User: The target is a MaoC-like domain-containing protein from Oceanospirillales, possibly just one domain of it: MVPFKWIIILSASEVIALRVIHSLEELDDSLGRPLAVSDWFEVDQQRIDAFAAVTGDRQWIHCDVERAVSESPYGTTIAHGYLVLSMIVTMAESCYRIDGFSSKLNYGLNRARFIQPVPCGSRVRARFVPQAIHYKGEGRYQLVTDVAIELEDRQEPACVAQSITLLMP
The starting binder is a nanobody: EVQLVESGGGLVQPGGSLRLSCTASGMISSINAMGWYRQAPGNQRELAATIASDGYTKYADSVKGRFTISRDKNTVYLQMNSLKPEDTAVYYCHLWLWYGSSSVDQYWGQGTQVTVSS

A model of the two together, with the target as the first chain:
């Protein structure tokens, strides 16, 4: 069994290897400690516009580039909070995998908080800390994970959430 | 009800200094930005400087190195040094409130005249 403590010592410039958790025992041993940190992902205007189109949220602060230049304190548009939250899935897949189950269901969130705006052109990354595993019967396990979505060059995260994954046999 | 109270404008000679202040009162979100926009006659309103609640600052290129923005909770200060005639404008205090996700409110002060003239 390989402990995931080595993730804690990685510098921001190092390539982070995909962390593979091979068993329930290994997952349980990882609780309460950082499991993985994703690479940086850029949130550009094309991504914001696509999210606006899909959801219908075209508020000026997200989509009106010219107005944002003059009226936003960042000189840019900002991402939808829900866009940043939705990127958890992609960021998780980029940095860790849990084997030993037939499927994994995104079951929901216990909580989410949008801490600060993400200006267009910023980079974000996610830090994952598994917190609890609950047996749900019939070989199913509920994994509770703390997620911090960090904003490059800022001390406060963009978003914090607690995700729930249902691990299916 | 959000209110902005500005002070500190006036007439000054080139090379001089002024300090603007603005206090916001009312229900103010914890994530916000305050700052100063300016408008000279015949021009559009433009950013001079902003400071976010977490300390992030942004300056217009035309004022970098001469203007310094700072804040104490809901009071923002603009120290303007080495003033030039081009800095002559009405300076508007600006408050930008963010309520998470996508909710945003903006408030503007009444404006204070800054005149840099021999």
């Amino acid at each position: 069994m390989v402990p995931f403590k080595w993730i804690i010592i990685l510098s921001a410039s190092e390539v982070i290897a995909l962390r593979v958790i091979h068993s329930l025992e290994e997952l349980d041993d990882s609780l309460g400690r950082p499991l993985a940190v994703s690479d940086w992902f850029e949130v550009d205007q094309q991504r914001i516009d696509a999210f606006a189109a899909v959801t219908g949220d075209r508020q000026w602060i997200h989509c009106d580039v010219e107005r944002a230049v003059s009226e936003s304190p960042y000189g840019t548009t900002i991402a939808h909070g829900y866009l940043v939250l939705s990127m958890i899935v992609t960021m998780a897949e980029s940095c860790y995998r849990i084997d030993g189950f037939s499927s994994k269901l995104n079951y929901g969130l216990n909580r989410a908080r949008f801490i600060q705006p993400v200006p267009c052109g910023s980079r974000v990354r996610a830090r994952f800390v598994p917190q609890a595993i609950h047996y749900k019967g019939e070989g199913r396990y509920q994994l509770v994970t703390d997620v911090a979505i960090e904003l490059e060059d800022r001390q406060e995260p963009a978003c914090v959430a607690q995700s729930i994954t249902l691990l299916m046999p | 009800e959000v209110q902005l109270v500005e002070s500190g404008g006036g007439l000054v000679q080139p090379g001089g200094s002024l300090r603007l202040s603005c206090t916001a009162s009312g229900m103010i979100s914890s994530i916000n930005a305050m700052g100063w926009y300016r408008q000279a006659p015949g021009n559009q309103r433009e950013l001079a400087a902003t400071i976010a609640s977490d300390g992030y600052t942004k300056y217009a290129d035309s004022v970098k190195g001469r203007f310094t923005i700072s804040r104490d909770k809901n009071t923002v200060y603009l120290q303007m040094n080495s003033l030039k005639p081009e800095d002559t404008a009405v300076y508007y205090c600006h408050l930008w409130l963010w309520y998470g996700s996508s909710s945003v409110d903006q408030y503007w002060g009444q404006g204070t005249q800054v005149t840099v003239s021999s």
Where do they meet?

Model: The site includes the target's helical Trp60, Ile61 and Glu71, and loops bearing Pro73, Tyr74, Gln116, Pro117 and Arg154. Numbering is sequential along each chain, not by an antibody scheme. All structures and binding effects here, however plausible, are predicted rather than measured.

User: What does the first trial, I31P with W96F and S101G, do to the binder?

Model: It is predicted to be neutral, so the start remains the working design. In CDR1, Pro31 lies against the target's Gln116 and Pro117, where isoleucine met Ile115 and Pro117. In CDR3, Phe96 keeps the target's Ile61 and Pro73, trading Tyr74 and Pro117 for Trp60, while Gly101 loses serine's backbone hydrogen bond to target Gly81. Gains and losses may cancel.

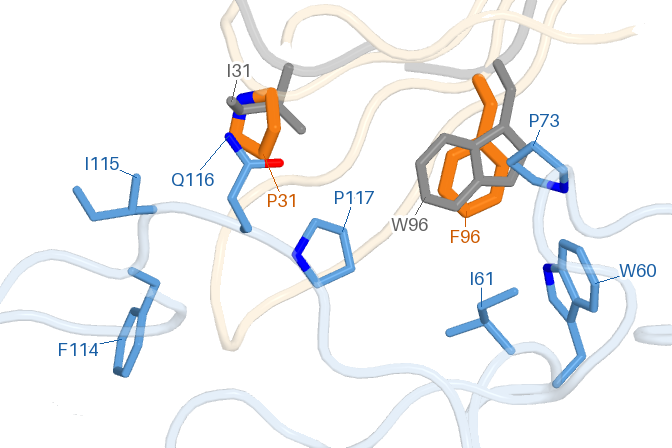
W96F and I31P near the target's Ile61, Pro73 and Pro117, with old side chains gray, new ones orange and target residues blue. Each close-up shows one of several predicted models, with close polar atoms joined by dashes; the description keeps to bonds found in a majority of the models.

User: And Y56W with W96F?

Model: Predicted affinity increases, and this becomes the working design. Trp56 in CDR2 keeps tyrosine's contacts with the target's Tyr74 and Arg154, where a broader ring may cover more surface. Phe96 retains the target's Ile61, Pro73 and Tyr74 but releases Pro117. Other contacts shift too, and neither substitution can take sole credit.

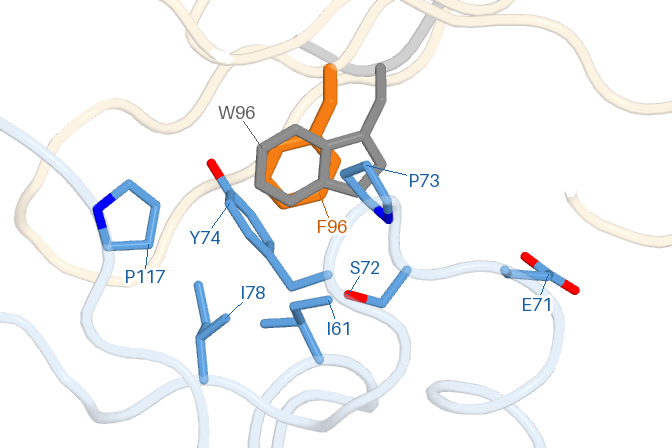
W96F with the target's Ile61, Pro73 and Tyr74.

User: What about S101G alone?

Model: Predicted affinity is essentially unchanged, and it is not kept. The binder's Ser101 now only grazes the target around Tyr82 and Phe114, as does glycine, so its side chain seems dispensable.

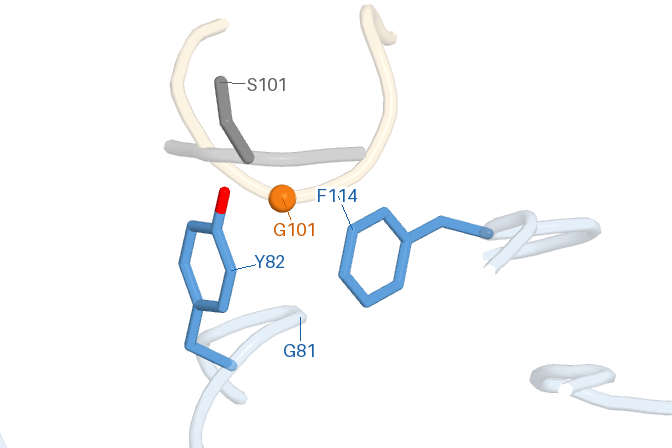
S101G beside the target's Gly81, Tyr82 and Phe114.

User: Suppose S101G comes with N32I and S103G.

Model: That combination is predicted to stabilize the complex and becomes the working design. In CDR1, Asn32 touched the target's Pro117; Ile32 also reaches Gln116, and a nonpolar side chain plausibly suits the proline ring. Both CDR3 glycines remain peripheral. S101G alone was neutral, but this trial cannot separate the contributions.

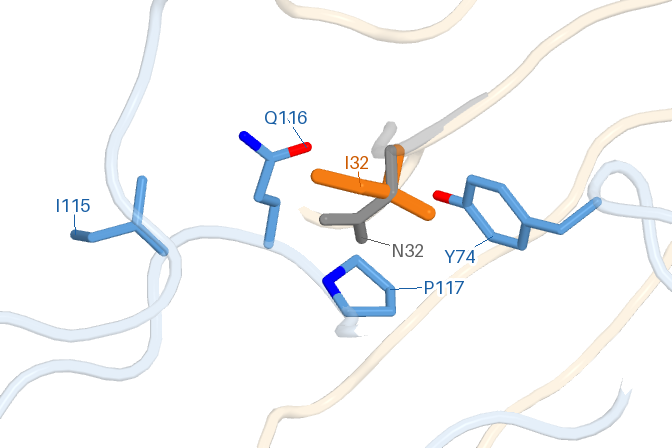
N32I beside the target's Gln116 and Pro117.

User: How does K58N in CDR2 fare?

Model: It gives a better predicted binder and joins the working design. Lysine hardly reached the target's Pro73 and Tyr74, whereas the shorter asparagine hydrogen-bonds to Pro73's backbone. The binder's Thr50 regains its own bond to that backbone, and framework Tyr37 and Leu47 settle against target Glu71 and Pro73, respectively. A closer grip on this stretch likely explains the gain.

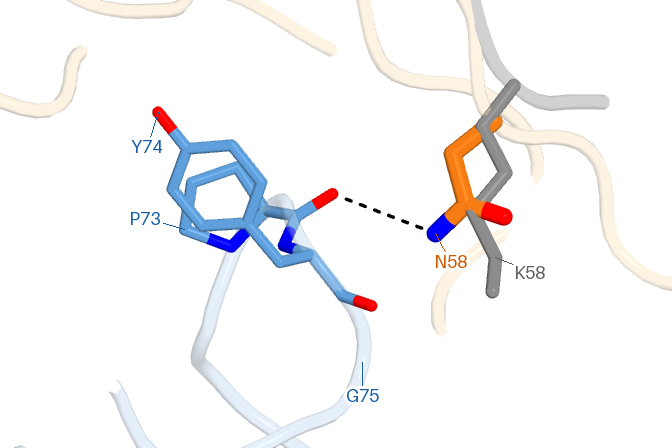
K58N with the target's Pro73, Tyr74 and Gly75.

User: What happens with T50G, F96H and G101F?

Model: They are predicted to be strongly deleterious and are dropped. The variant cannot be placed reliably, so its contacts are unknown. Glycine removes the CDR2 threonine side chain that held target Pro73, histidine brings polarity where Phe96 met target Ile61 and Pro73, and Phe101 adds bulk. Any could be responsible.

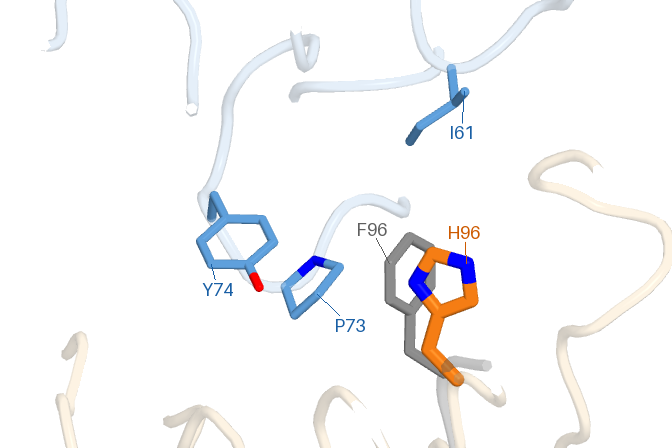
F96H, with the variant laid onto the earlier design's pose, near the target's Ile61, Pro73 and Tyr74.

User: And D54G, G100T and S102G?

Model: Predicted affinity decreases sharply, leaving the binding mode uncertain and the working design as it was. Asp54 in CDR2 formed a salt bridge with target Arg154 and a hydrogen bond to Gln116, which glycine's missing side chain cannot supply. The binder's Gly100 and Ser102 had little contact, though replacing glycine could also distort CDR3.

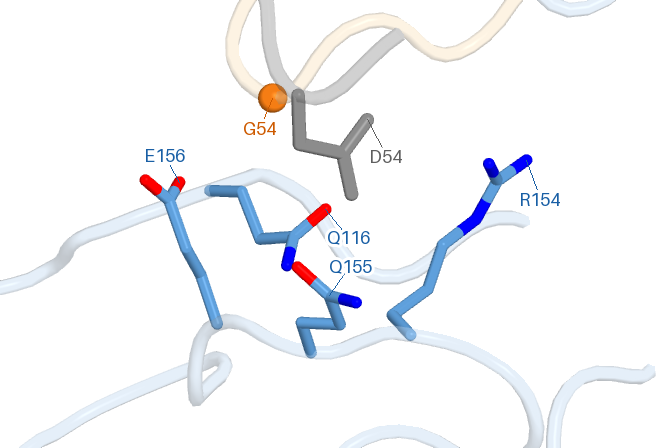
D54G among the target's Gln116, Arg154 and Glu156.

User: What comes of I31P with Q106E?

Model: The pair is predicted to be neutral and is set aside. Neither residue at binder position 31 holds a lasting contact. In CDR3, Gln106 rested on target Trp60 and hydrogen-bonded to Glu71. Glutamate keeps Trp60 and gains a salt bridge to target Arg67, but its negative charge near Glu71 may offset that.

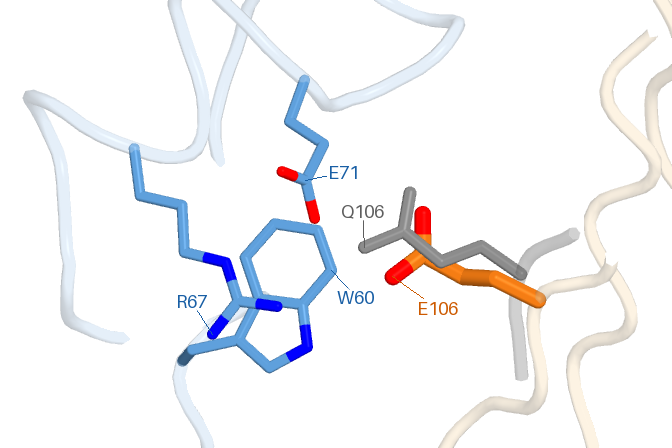
Q106E with the target's Trp60, Arg67 and Glu71.

User: What about N58T with G100A?

Model: This is a much poorer predicted binder, with no dependable placement, and is not kept. Threonine may be too short to reproduce Asn58's bond to the target's Pro73 backbone. Alternatively, CDR3 may need the flexibility of Gly100, which was also replaced in the seventh trial.

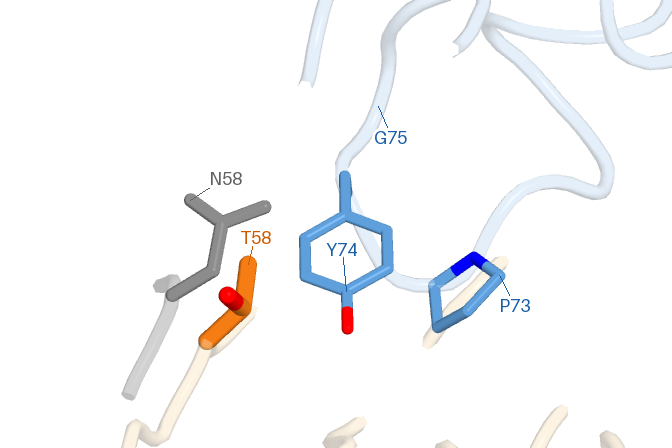
N58T near the target's Pro73, Tyr74 and Gly75.

User: And restoring tryptophan with F96W?

Model: It is predicted to destabilize the complex greatly, so Phe96 stays. Tryptophan keeps the target's Ile61 and Pro73 and adds Trp60 and Ser72, but the binder's Trp98 loses target Ile115 and its Gln106 loses Trp60. The larger ring may disturb its neighbors in this design, although the starting design accommodated it. The contacts hardly explain so large a drop.

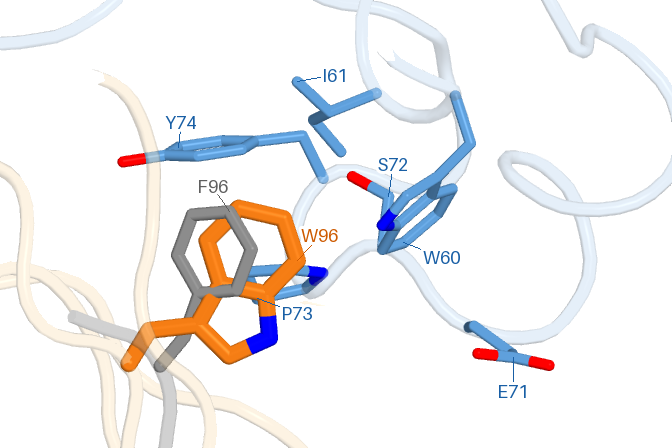
F96W among the target's Trp60, Ile61, Ser72 and Pro73.

User: How do T50S, A52S and F96L fare?

Model: Predicted affinity decreases steeply, and they are discarded. With the arrangement unresolved, one can only suspect that Ser50, lacking threonine's methyl, and Leu96, lacking a ring, cover target Pro73 less well. Ala52 in CDR2 merely brushed the target's Tyr74 and Arg154.

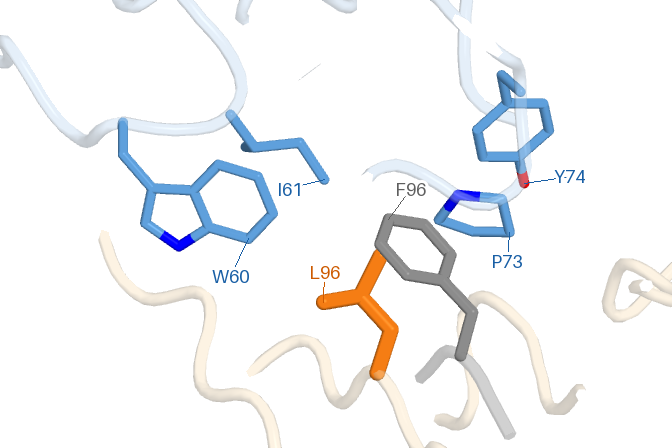
F96L near the target's Trp60, Ile61, Pro73 and Tyr74.

User: What about F96V with S102F?

Model: Together they are predicted to be highly deleterious and are not adopted. No trustworthy complex emerges. Valine shrinks the side chain that spanned target Ile61 and Pro73, while phenylalanine enlarges one that only skimmed target Gln59.

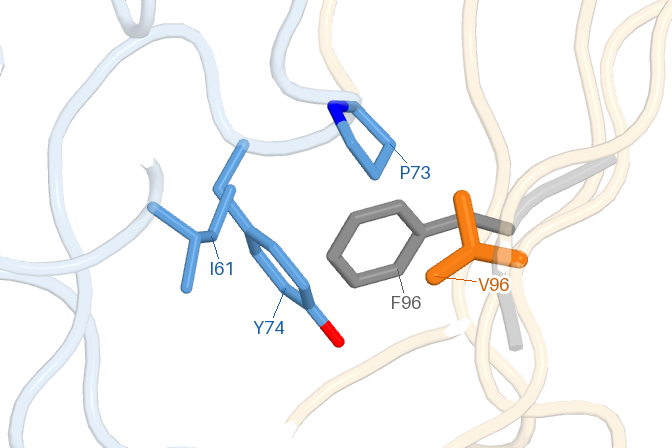
F96V beside the target's Ile61, Pro73 and Tyr74.

User: And S102G by itself?

Model: Predicted affinity holds steady, and Ser102 stays. Glycine, like serine, only skims target Gln59. This points to D54G or G100T as the likelier cause of the seventh trial's predicted loss.

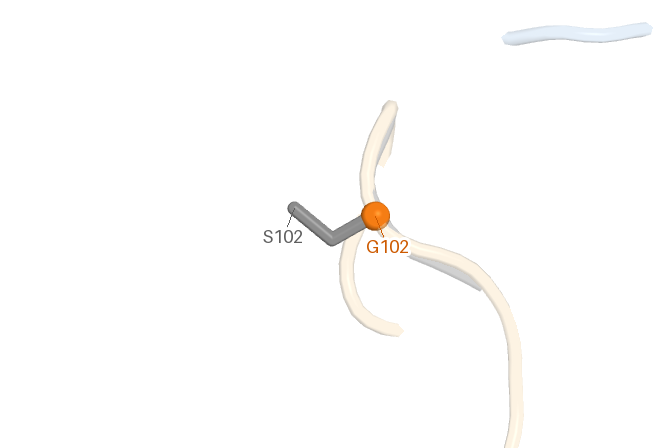
S102G, with no target residue close enough to be drawn.

User: F96V by itself?

Model: It is predicted to destabilize the complex severely, again without a reliable placement, and is dropped. This substitution alone thus suffices for a large loss. Valine probably cannot bridge target Ile61 and Pro73; given the tryptophan result, the space seems to fit phenylalanine closely.

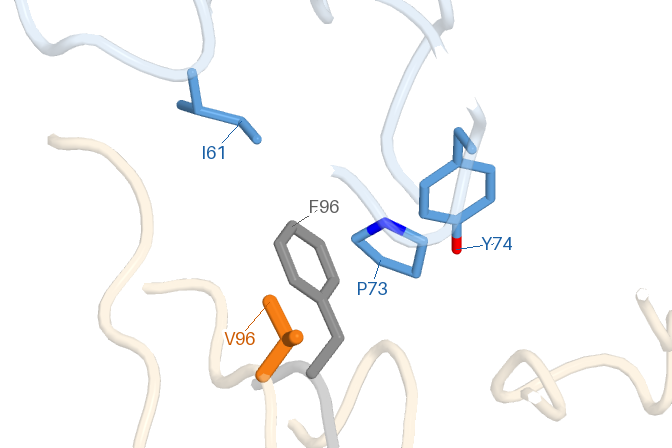
F96V alone, near the target's Ile61, Pro73 and Tyr74.

User: And S102Y?

Model: It is predicted to be neutral and is not carried forward. Tyrosine keeps serine's slight contact with target Gln59 and just reaches Tyr82, apparently too loosely to matter.

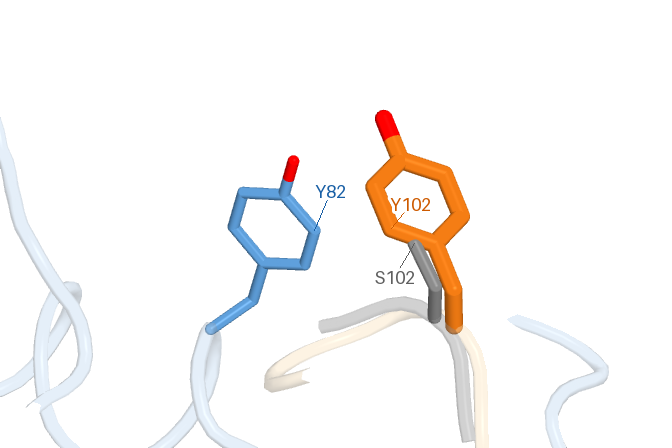
S102Y beside the target's Tyr82.

User: Which design is best overall?

Model: The working design from the fifth trial, carrying N32I, Y56W, K58N, W96F, S101G and S103G. It is a far better predicted binder than the start, with a confidently modelled interface.
Its sequence is: EVQLVESGGGLVQPGGSLRLSCTASGMISSIIAMGWYRQAPGNQRELAATIASDGWTNYADSVKGRFTISRDKNTVYLQMNSLKPEDTAVYYCHLFLWYGGSGVDQYWGQGTQVTVSS

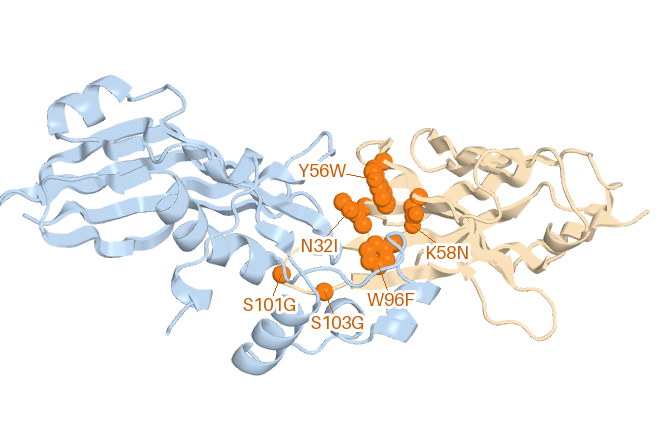
The whole final complex, with the target pale blue, the binder pale orange and side chains that differ from the start as orange spheres.

User: What does this target want from a binder?

Model: The predictions favor a close grip on the target's Pro73: phenylalanine at binder position 96, also touching target Ile61, with Thr50 and Asn58 hydrogen-bonding to the proline's backbone. Around that, the favored design sets Trp56 against target Tyr74 and Arg154, acidic Asp54 against Arg154, and nonpolar Ile32 and Trp98 against Gln116 and Pro117, though these were not tested singly.

The predictions argue against valine or tryptophan at binder position 96, and suggest caution in changing Thr50, Asp54, Asn58 or Gly100, whose replacements lost heavily, but only in combinations. An acid at binder position 106, near target Glu71, shows no net predicted gain, and position 102 tolerates glycine or tyrosine without predicted benefit.